# Substitutions in a nanobody against a DUF3088 domain-containing protein

Our target was a DUF3088 domain-containing protein: MIQLFLLNPDFIDPKADKNGTVYYCPDCAIIEGILSYYPELRKELDIVYVDFETPRTGIVALIGEENQGSPVVIISKEETHNVDVSYFTAYGDVLFINSTTLIAKFLSEKYNVGLMHP

We started from this nanobody, numbered sequentially along its chain: QVQLVESGGGSVQAGGSLRLSCAASGSTDILSIVGWFRQAPGKEREGVAALFILTDFKYYADSVKGRFTVSLDNAKNTVYLQMNSLKPEDTALYYCAAAENFPPDYLAPSLYKYWGQGTQVTVSA

This is the structural model for those sequences.
Amino acid sequence: MIQLFLLNPDFIDPKADKNGTVYYCPDCAIIEGILSYYPELRKELDIVYVDFETPRTGIVALIGEENQGSPVVIISKEETHNVDVSYFTAYGDVLFINSTTLIAKFLSEKYNVGLMHP
Amino acid sequence: QVQLVESGGGSVQAGGSLRLSCAASGSTDILSIVGWFRQAPGKEREGVAALFILTDFKYYADSVKGRFTVSLDNAKNTVYLQMNSLKPEDTALYYCAAAENFPPDYLAPSLYKYWGQGTQVTVSA
Repeated sequence: MIQLFLLNPDFIDPKADKNGTVYYCPDCAIIEGILSYYPELRKELDIVYVDFETPRTGIVALIGEENQGSPVVIISKEETHNVDVSYFTAYGDVLFINSTTLIAKFLSEKYNVGLMHP
Repeated sequence: QVQLVESGGGSVQAGGSLRLSCAASGSTDILSIVGWFRQAPGKEREGVAALFILTDFKYYADSVKGRFTVSLDNAKNTVYLQMNSLKPEDTALYYCAAAENFPPDYLAPSLYKYWGQGTQVTVSA
């Protein structure tokens, strides 16, 4: 199963302000927009929502502490047939994409949905 | 393939100012955040400032707040670090770095994928 990790929206970030302002992740919002346009993708993906705070344990367990950014797509090496993996990063038994633009490209090519306009 | 090239380093007396530039080239459209880092002799690399490209949100280490300003010129694909009221403890090799998504810690070097070669800043008493 191909995993897509996204941040839960409505998080507080004391680094941004101390007033309790509620935020969402702009990069994750791009991917959520694709899922909104093509809702059938939700049936193809194991979508995992994580909290803003570190450690993002689900991500860390799979691709380590150095790759905790979001969004991220993670696939097992068993899931790579019929997938162009040239732009994936290897980590142990998995491959991952931690670029929002490349995740959008992957979803378009793998699932034959619209391509992000350049 | 993203390349980052720093410039603008040099020597200055305490209380002086310098402006560093970080020119980005290649596939820069995949970048989400740019950070400035520094490494003094015998110390670990530390985060100084970060800028989110889409929103122009800026974050600073406590040690530089009010003295340093990070900024972006999208037309030139260049990020600047304006360093004012420089102190001898600001002496370091300064790096710019970039990442492709939204990191949980804006000043953690391990969360940045692309790195420049560094530019030396020396502040004399």

Every structure and outcome here was predicted by computation, and none was measured in a lab.

## N101→F

We began in the binder's CDR3, where N101 hydrogen-bonded to the backbone of target G69, P71 and N98, and lay against G69, S70 and N98. Upon N101→F, the complex was predicted to form less readily.

The phenylalanine could not be placed with any certainty. Its ring cannot reproduce an amide's hydrogen bonds, which probably explains the loss. The starting design remained our parent, the best design so far.

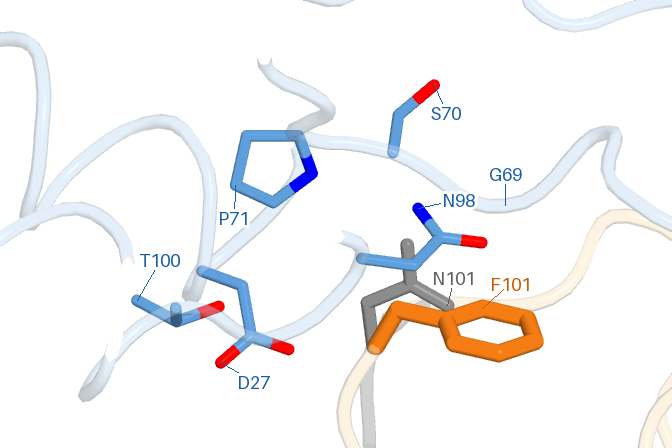
N101→F, with the old side chain in gray, the new one in orange, and target residues including G69, S70, P71 and N98 in blue. Each close-up shows one of several predicted models, with close polar atoms joined by dashes; the description keeps to bonds found in a majority of the models.

## S110→W

Further along CDR3, S110 rested against target E66. S110→W, compared with the parent, was predicted to preserve affinity.

Tryptophan leaned on the same glutamate and found no new partner, so its extra bulk apparently went unused. We kept the serine.

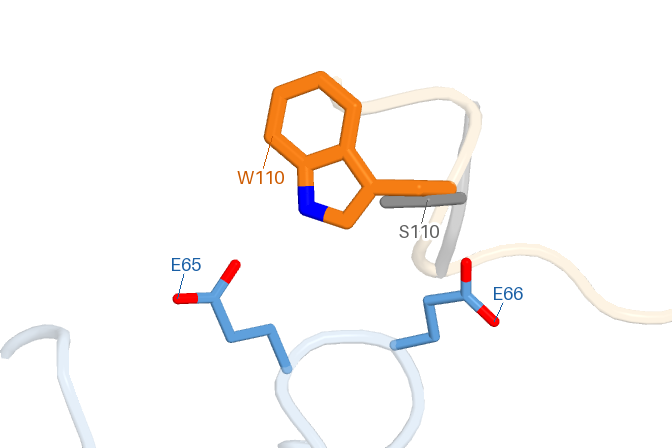
S110→W beside target E65 and E66.

## Y59→S

In CDR2, Y59 lay against target K15. The Y59→S variant performed on par with the parent in the predictions.

Serine only grazed K15, but binder D105 gained a salt bridge to that lysine, while binder Y106 settled against target D13 and hydrogen-bonded to the backbone of target A16. Those gains may have offset the missing ring. Tyrosine stayed.

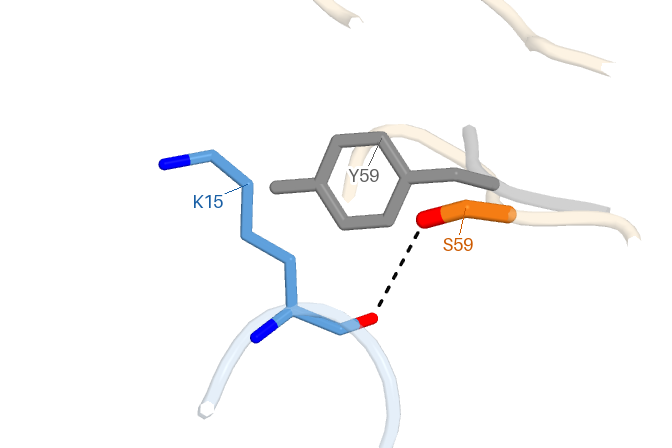
Y59→S beside target K15.

## F102→H

F102, in CDR3, nestled among target L7, F11, C25, P26 and F52, with a backbone-to-backbone hydrogen bond to target S70. F102→H produced modelled binding equivalent to the parent's.

Histidine retained only the contacts with C25, P26 and S70. Elsewhere, binder L54 met target P26, and binder K113 hydrogen-bonded to target T89. A smaller, more polar ring seemed adequate in this largely hydrophobic pocket, but we did not carry it forward.

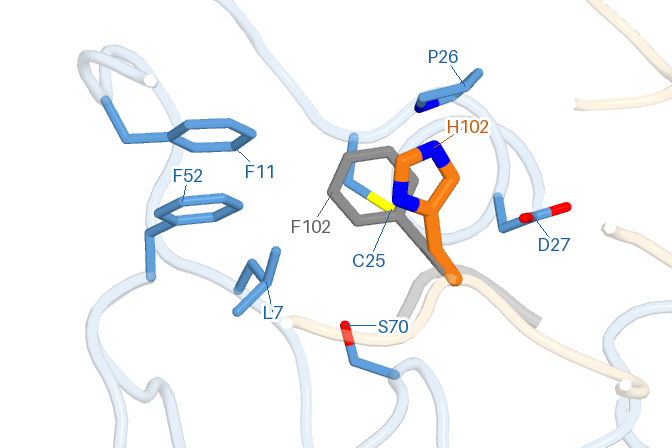
F102→H among target residues including L7, F11, C25, P26 and F52.

## E100→Y

E100, also in CDR3, sat against target S99. Our calculations indicated that E100→Y was neutral toward complex formation.

Tyrosine kept that contact, and its backbone hydrogen-bonded to the backbone of target T100. Binder K113 also gained hydrogen bonds to target N67 and the E66 backbone. Notice that added contacts need not mean a better design. The parent was unchanged.

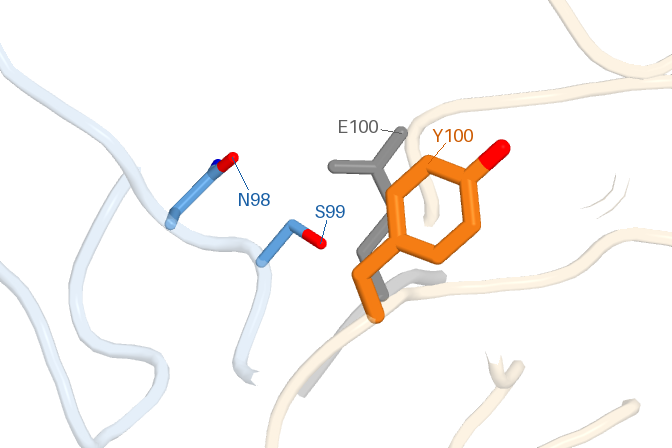
E100→Y beside target N98 and S99.

## L111→E

The hydrophobic L111 of CDR3 pressed against target E66. The prediction for L111→E was affinity-enhancing.

The glutamate merely brushed target E65, E66, Q68 and G69. Meanwhile, binder E100 gained a backbone-to-backbone hydrogen bond with target T100, and binder F102 reached target D27. The local contacts hardly explain why an acid helped beside other acids; perhaps a polar residue let CDR3 settle better. This variant became the parent.

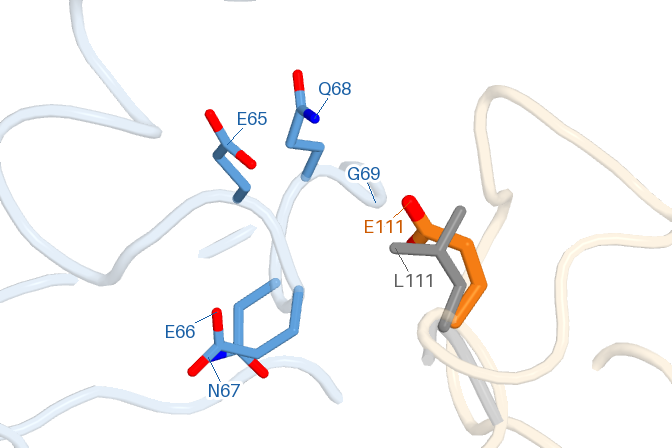
L111→E along the target loop from E65 to G69.

## Y106→R

Y106, in CDR3, hydrogen-bonded to target D13 and leaned on target K15. Upon Y106→R, the modelled complex formed more readily.

Arginine made a salt bridge with D13, and binder D105 made another as it closed against K15. Binder Y59 took over from F57 in touching target A16, while the backbone of binder P104 lost a hydrogen bond to K15. Matching both charges on this target loop plausibly drove the gain. We carried R106 forward.

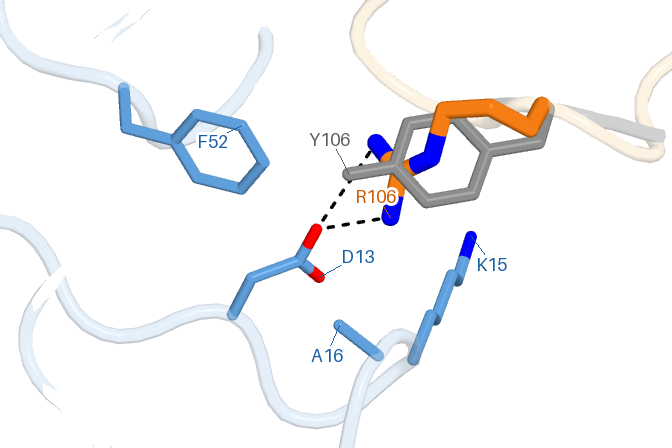
Y106→R with target D13, K15, A16 and F52.

## E100→L

By now, binder E100 had both its contact with target S99 and its backbone hydrogen bond to target T100. E100→L, compared with the parent, was predicted to enhance affinity.

Leucine kept both and also lay against target N98, while binder K113 hydrogen-bonded to target N67 and the E66 backbone. Recall that tyrosine also removed the charge and brought in K113, without benefit. Leucine's fit against N98 may be the difference, although the parents differed too. L100 joined the parent.

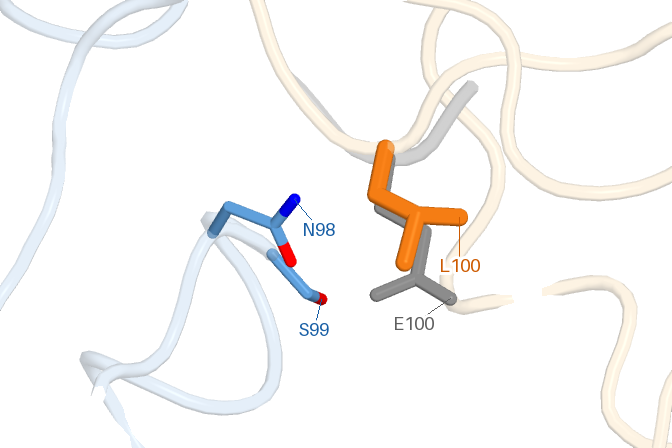
E100→L beside target N98 and S99.

## F102→L

In this parent, binder F102 touched target L7, F11, C25, P26 and D27, its backbone still bonded to that of S70. The F102→L variant performed far worse than the parent in the predictions.

Leucine kept the S70 bond and added one from its backbone to target R56, but its packing was limited to target C25 and F52. Binder L100 also lost its backbone bond to target T100. Since histidine was tolerated in an earlier parent, a flat aromatic ring seems to matter more here than hydrophobicity alone. We kept phenylalanine.

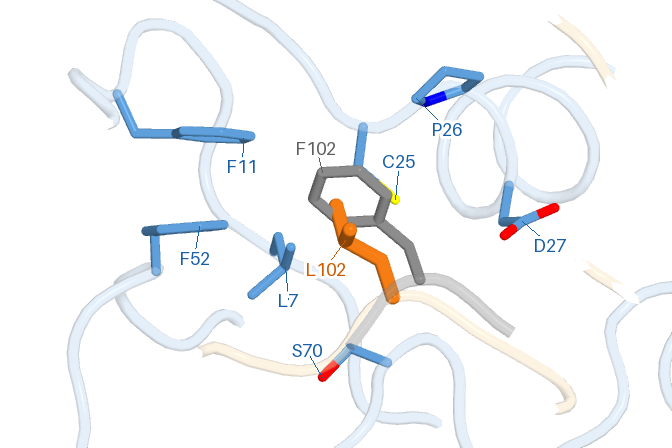
F102→L among target residues including L7, F11, C25, P26 and F52.

## D105→S

D105, in CDR3, lay against target K15 and formed a salt bridge with it. D105→S produced equivalent predicted binding.

Serine scarcely reached the lysine, and binder I30 lost contact with target L102. The salt bridge thus looked dispensable, as surface ion pairs often are when water competes for both charges. Aspartate stayed in the parent.

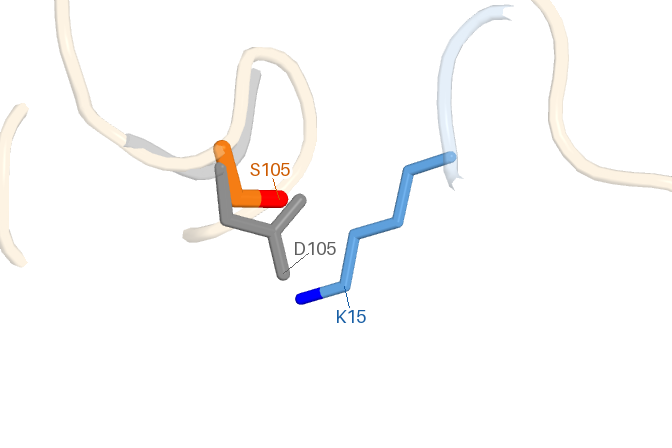
D105→S beside target K15.

## I30→S

Over in CDR1, binder I30 made a hydrophobic contact with target L102. Our calculations indicated that I30→S neither favored nor disfavored complex formation.

Serine just skimmed target S99 and T101, and the backbone of binder D29 lost its hydrogen bond to T101. These contacts apparently contributed little. We retained isoleucine.

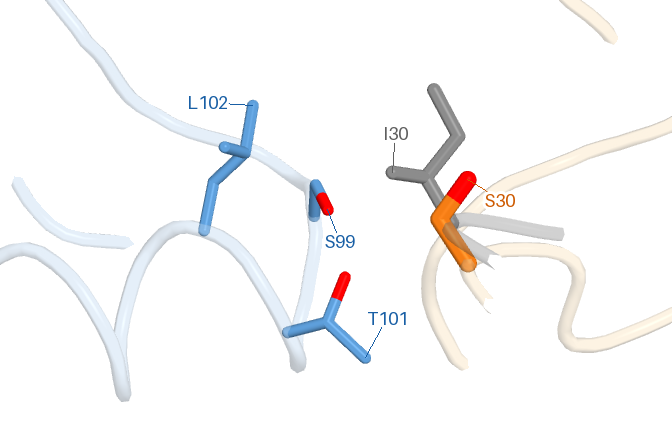
I30→S near target S99, T101 and L102.

## L54→A

L54, in CDR2, made only glancing contact with the target's P26 and I30. The prediction for L54→A was affinity-neutral.

Alanine had no lasting contact with the target, and presumably there had been little to lose. The parent stayed as it was.

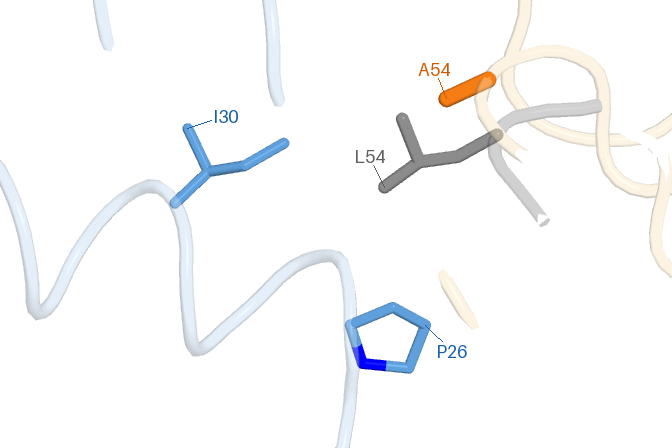
L54→A near target P26 and I30.

## P104→D

Back in CDR3, P104 fitted against target T54, R56 and Q68. Upon P104→D, the complex was predicted to form far less readily.

Aspartate lay against target F52 and T54, hydrogen-bonding to the side chain and backbone of T54. Binder F102 traded target D27 for F52 and gained a backbone hydrogen bond to R56. Binder F57 met target A16, but binder L100 lost its backbone bond to target T100.

Proline restricts the backbone, so it may have held CDR3 in a shape that the new hydrogen bonds could not make up for. Partly burying a charge may also have been costly. We kept proline.

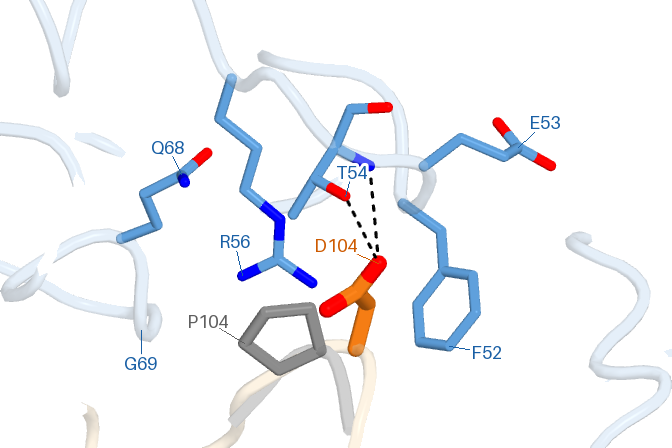
P104→D with target residues including F52, T54, R56 and Q68.

## D29→T

D29, in CDR1, hydrogen-bonded through its backbone to target T101. D29→T, compared with the parent, was expected to preserve affinity.

Threonine made the same bond, as you might expect of a main-chain interaction. The substitution was not adopted.

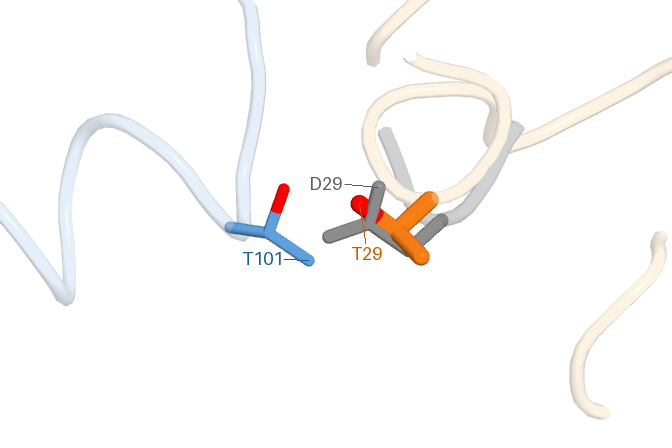
D29→T beside target T101.

## F57→L

F57, in CDR2, was only in faint contact with target A16 in this parent. The F57→L variant was predicted to perform better than the parent.

Leucine itself held no persistent contact with the target. Binder Y59, however, gained a hydrogen bond to the backbone of target K15, while binder I30 slipped off target L102. The benefit was probably indirect, with the smaller side chain perhaps letting Y59 settle more closely. This variant became the parent.

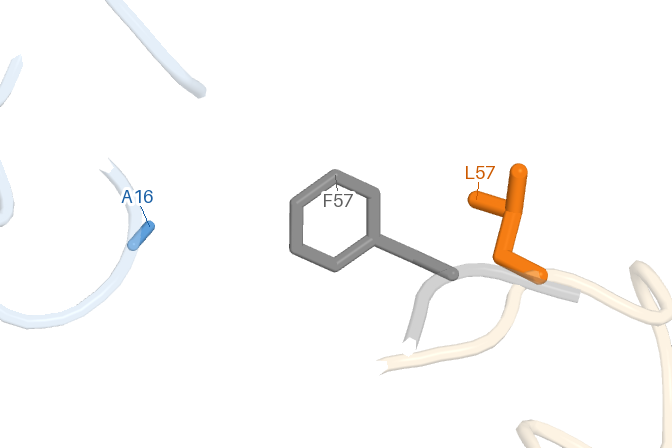
F57→L near target A16.

## D29→Y

Binder D29 still reached target T101 through a backbone hydrogen bond. D29→Y produced computed binding equivalent to the parent's.

The bond survived, as it had with threonine, suggesting that the target was largely indifferent to this side chain. We left aspartate in place.

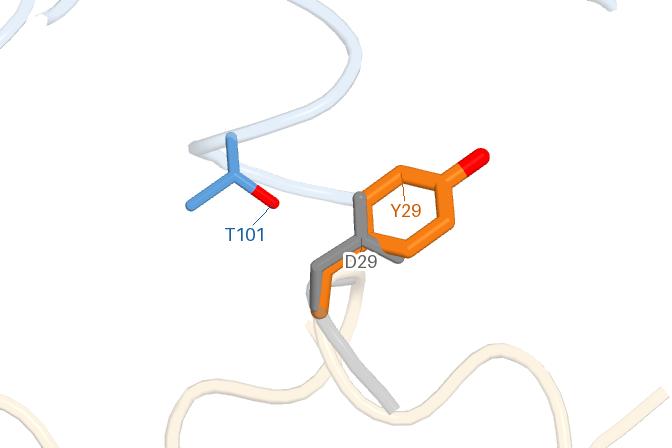
D29→Y beside target T101.

## I30→E

Binder I30 now hydrogen-bonded through its backbone to target S99. Our calculations indicated that I30→E was neutral toward complex formation.

Glutamate preserved that bond. Together with the serine variant, this suggested that the position did not need a hydrophobic side chain. Isoleucine remained.

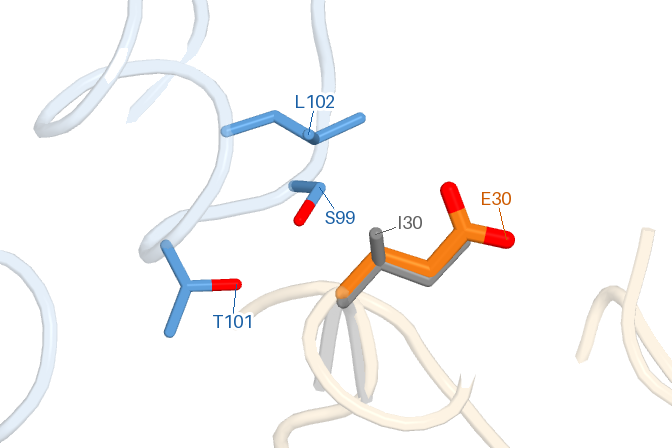
I30→E near target S99, T101 and L102.

## F57→L/E100→L/Y106→R/L111→E

That brings us to the best design overall: QVQLVESGGGSVQAGGSLRLSCAASGSTDILSIVGWFRQAPGKEREGVAALFILTDLKYYADSVKGRFTVSLDNAKNTVYLQMNSLKPEDTALYYCAAALNFPPDRLAPSEYKYWGQGTQVTVSA

It carried F57→L/E100→L/Y106→R/L111→E and was predicted to be far better than the starting nanobody, with a confidently modelled interface. In this complex, binder E111 had settled against target N67 and Q68 and hydrogen-bonded to the backbone of Q68 and G69.

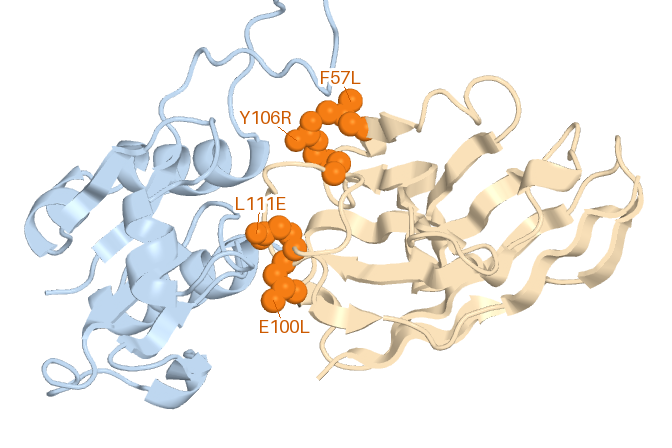
The whole final complex, with the target in pale blue, the binder in pale orange, and side chains that differ from the start as orange spheres.

So what does this target want from a binder? The predictions favor an interface carried by CDR3: asparagine at 101 to hydrogen-bond with the target's backbone, an aromatic ring at 102 for the pocket around target C25 and P26, and proline at 104 against target T54, R56 and Q68. They argue against phenylalanine at 101, and strongly against leucine at 102 or aspartate at 104.

Around that core, they favor leucine at 100 against target N98 and S99, arginine at 106 to pair with target D13, and glutamate at 111 along the target's polar loop. In CDR2, they prefer leucine to the bulkier phenylalanine at 57. Binder positions 29, 30, 54, 59, 105 and 110 tolerated the substitutions tried, with no clear change in predicted binding.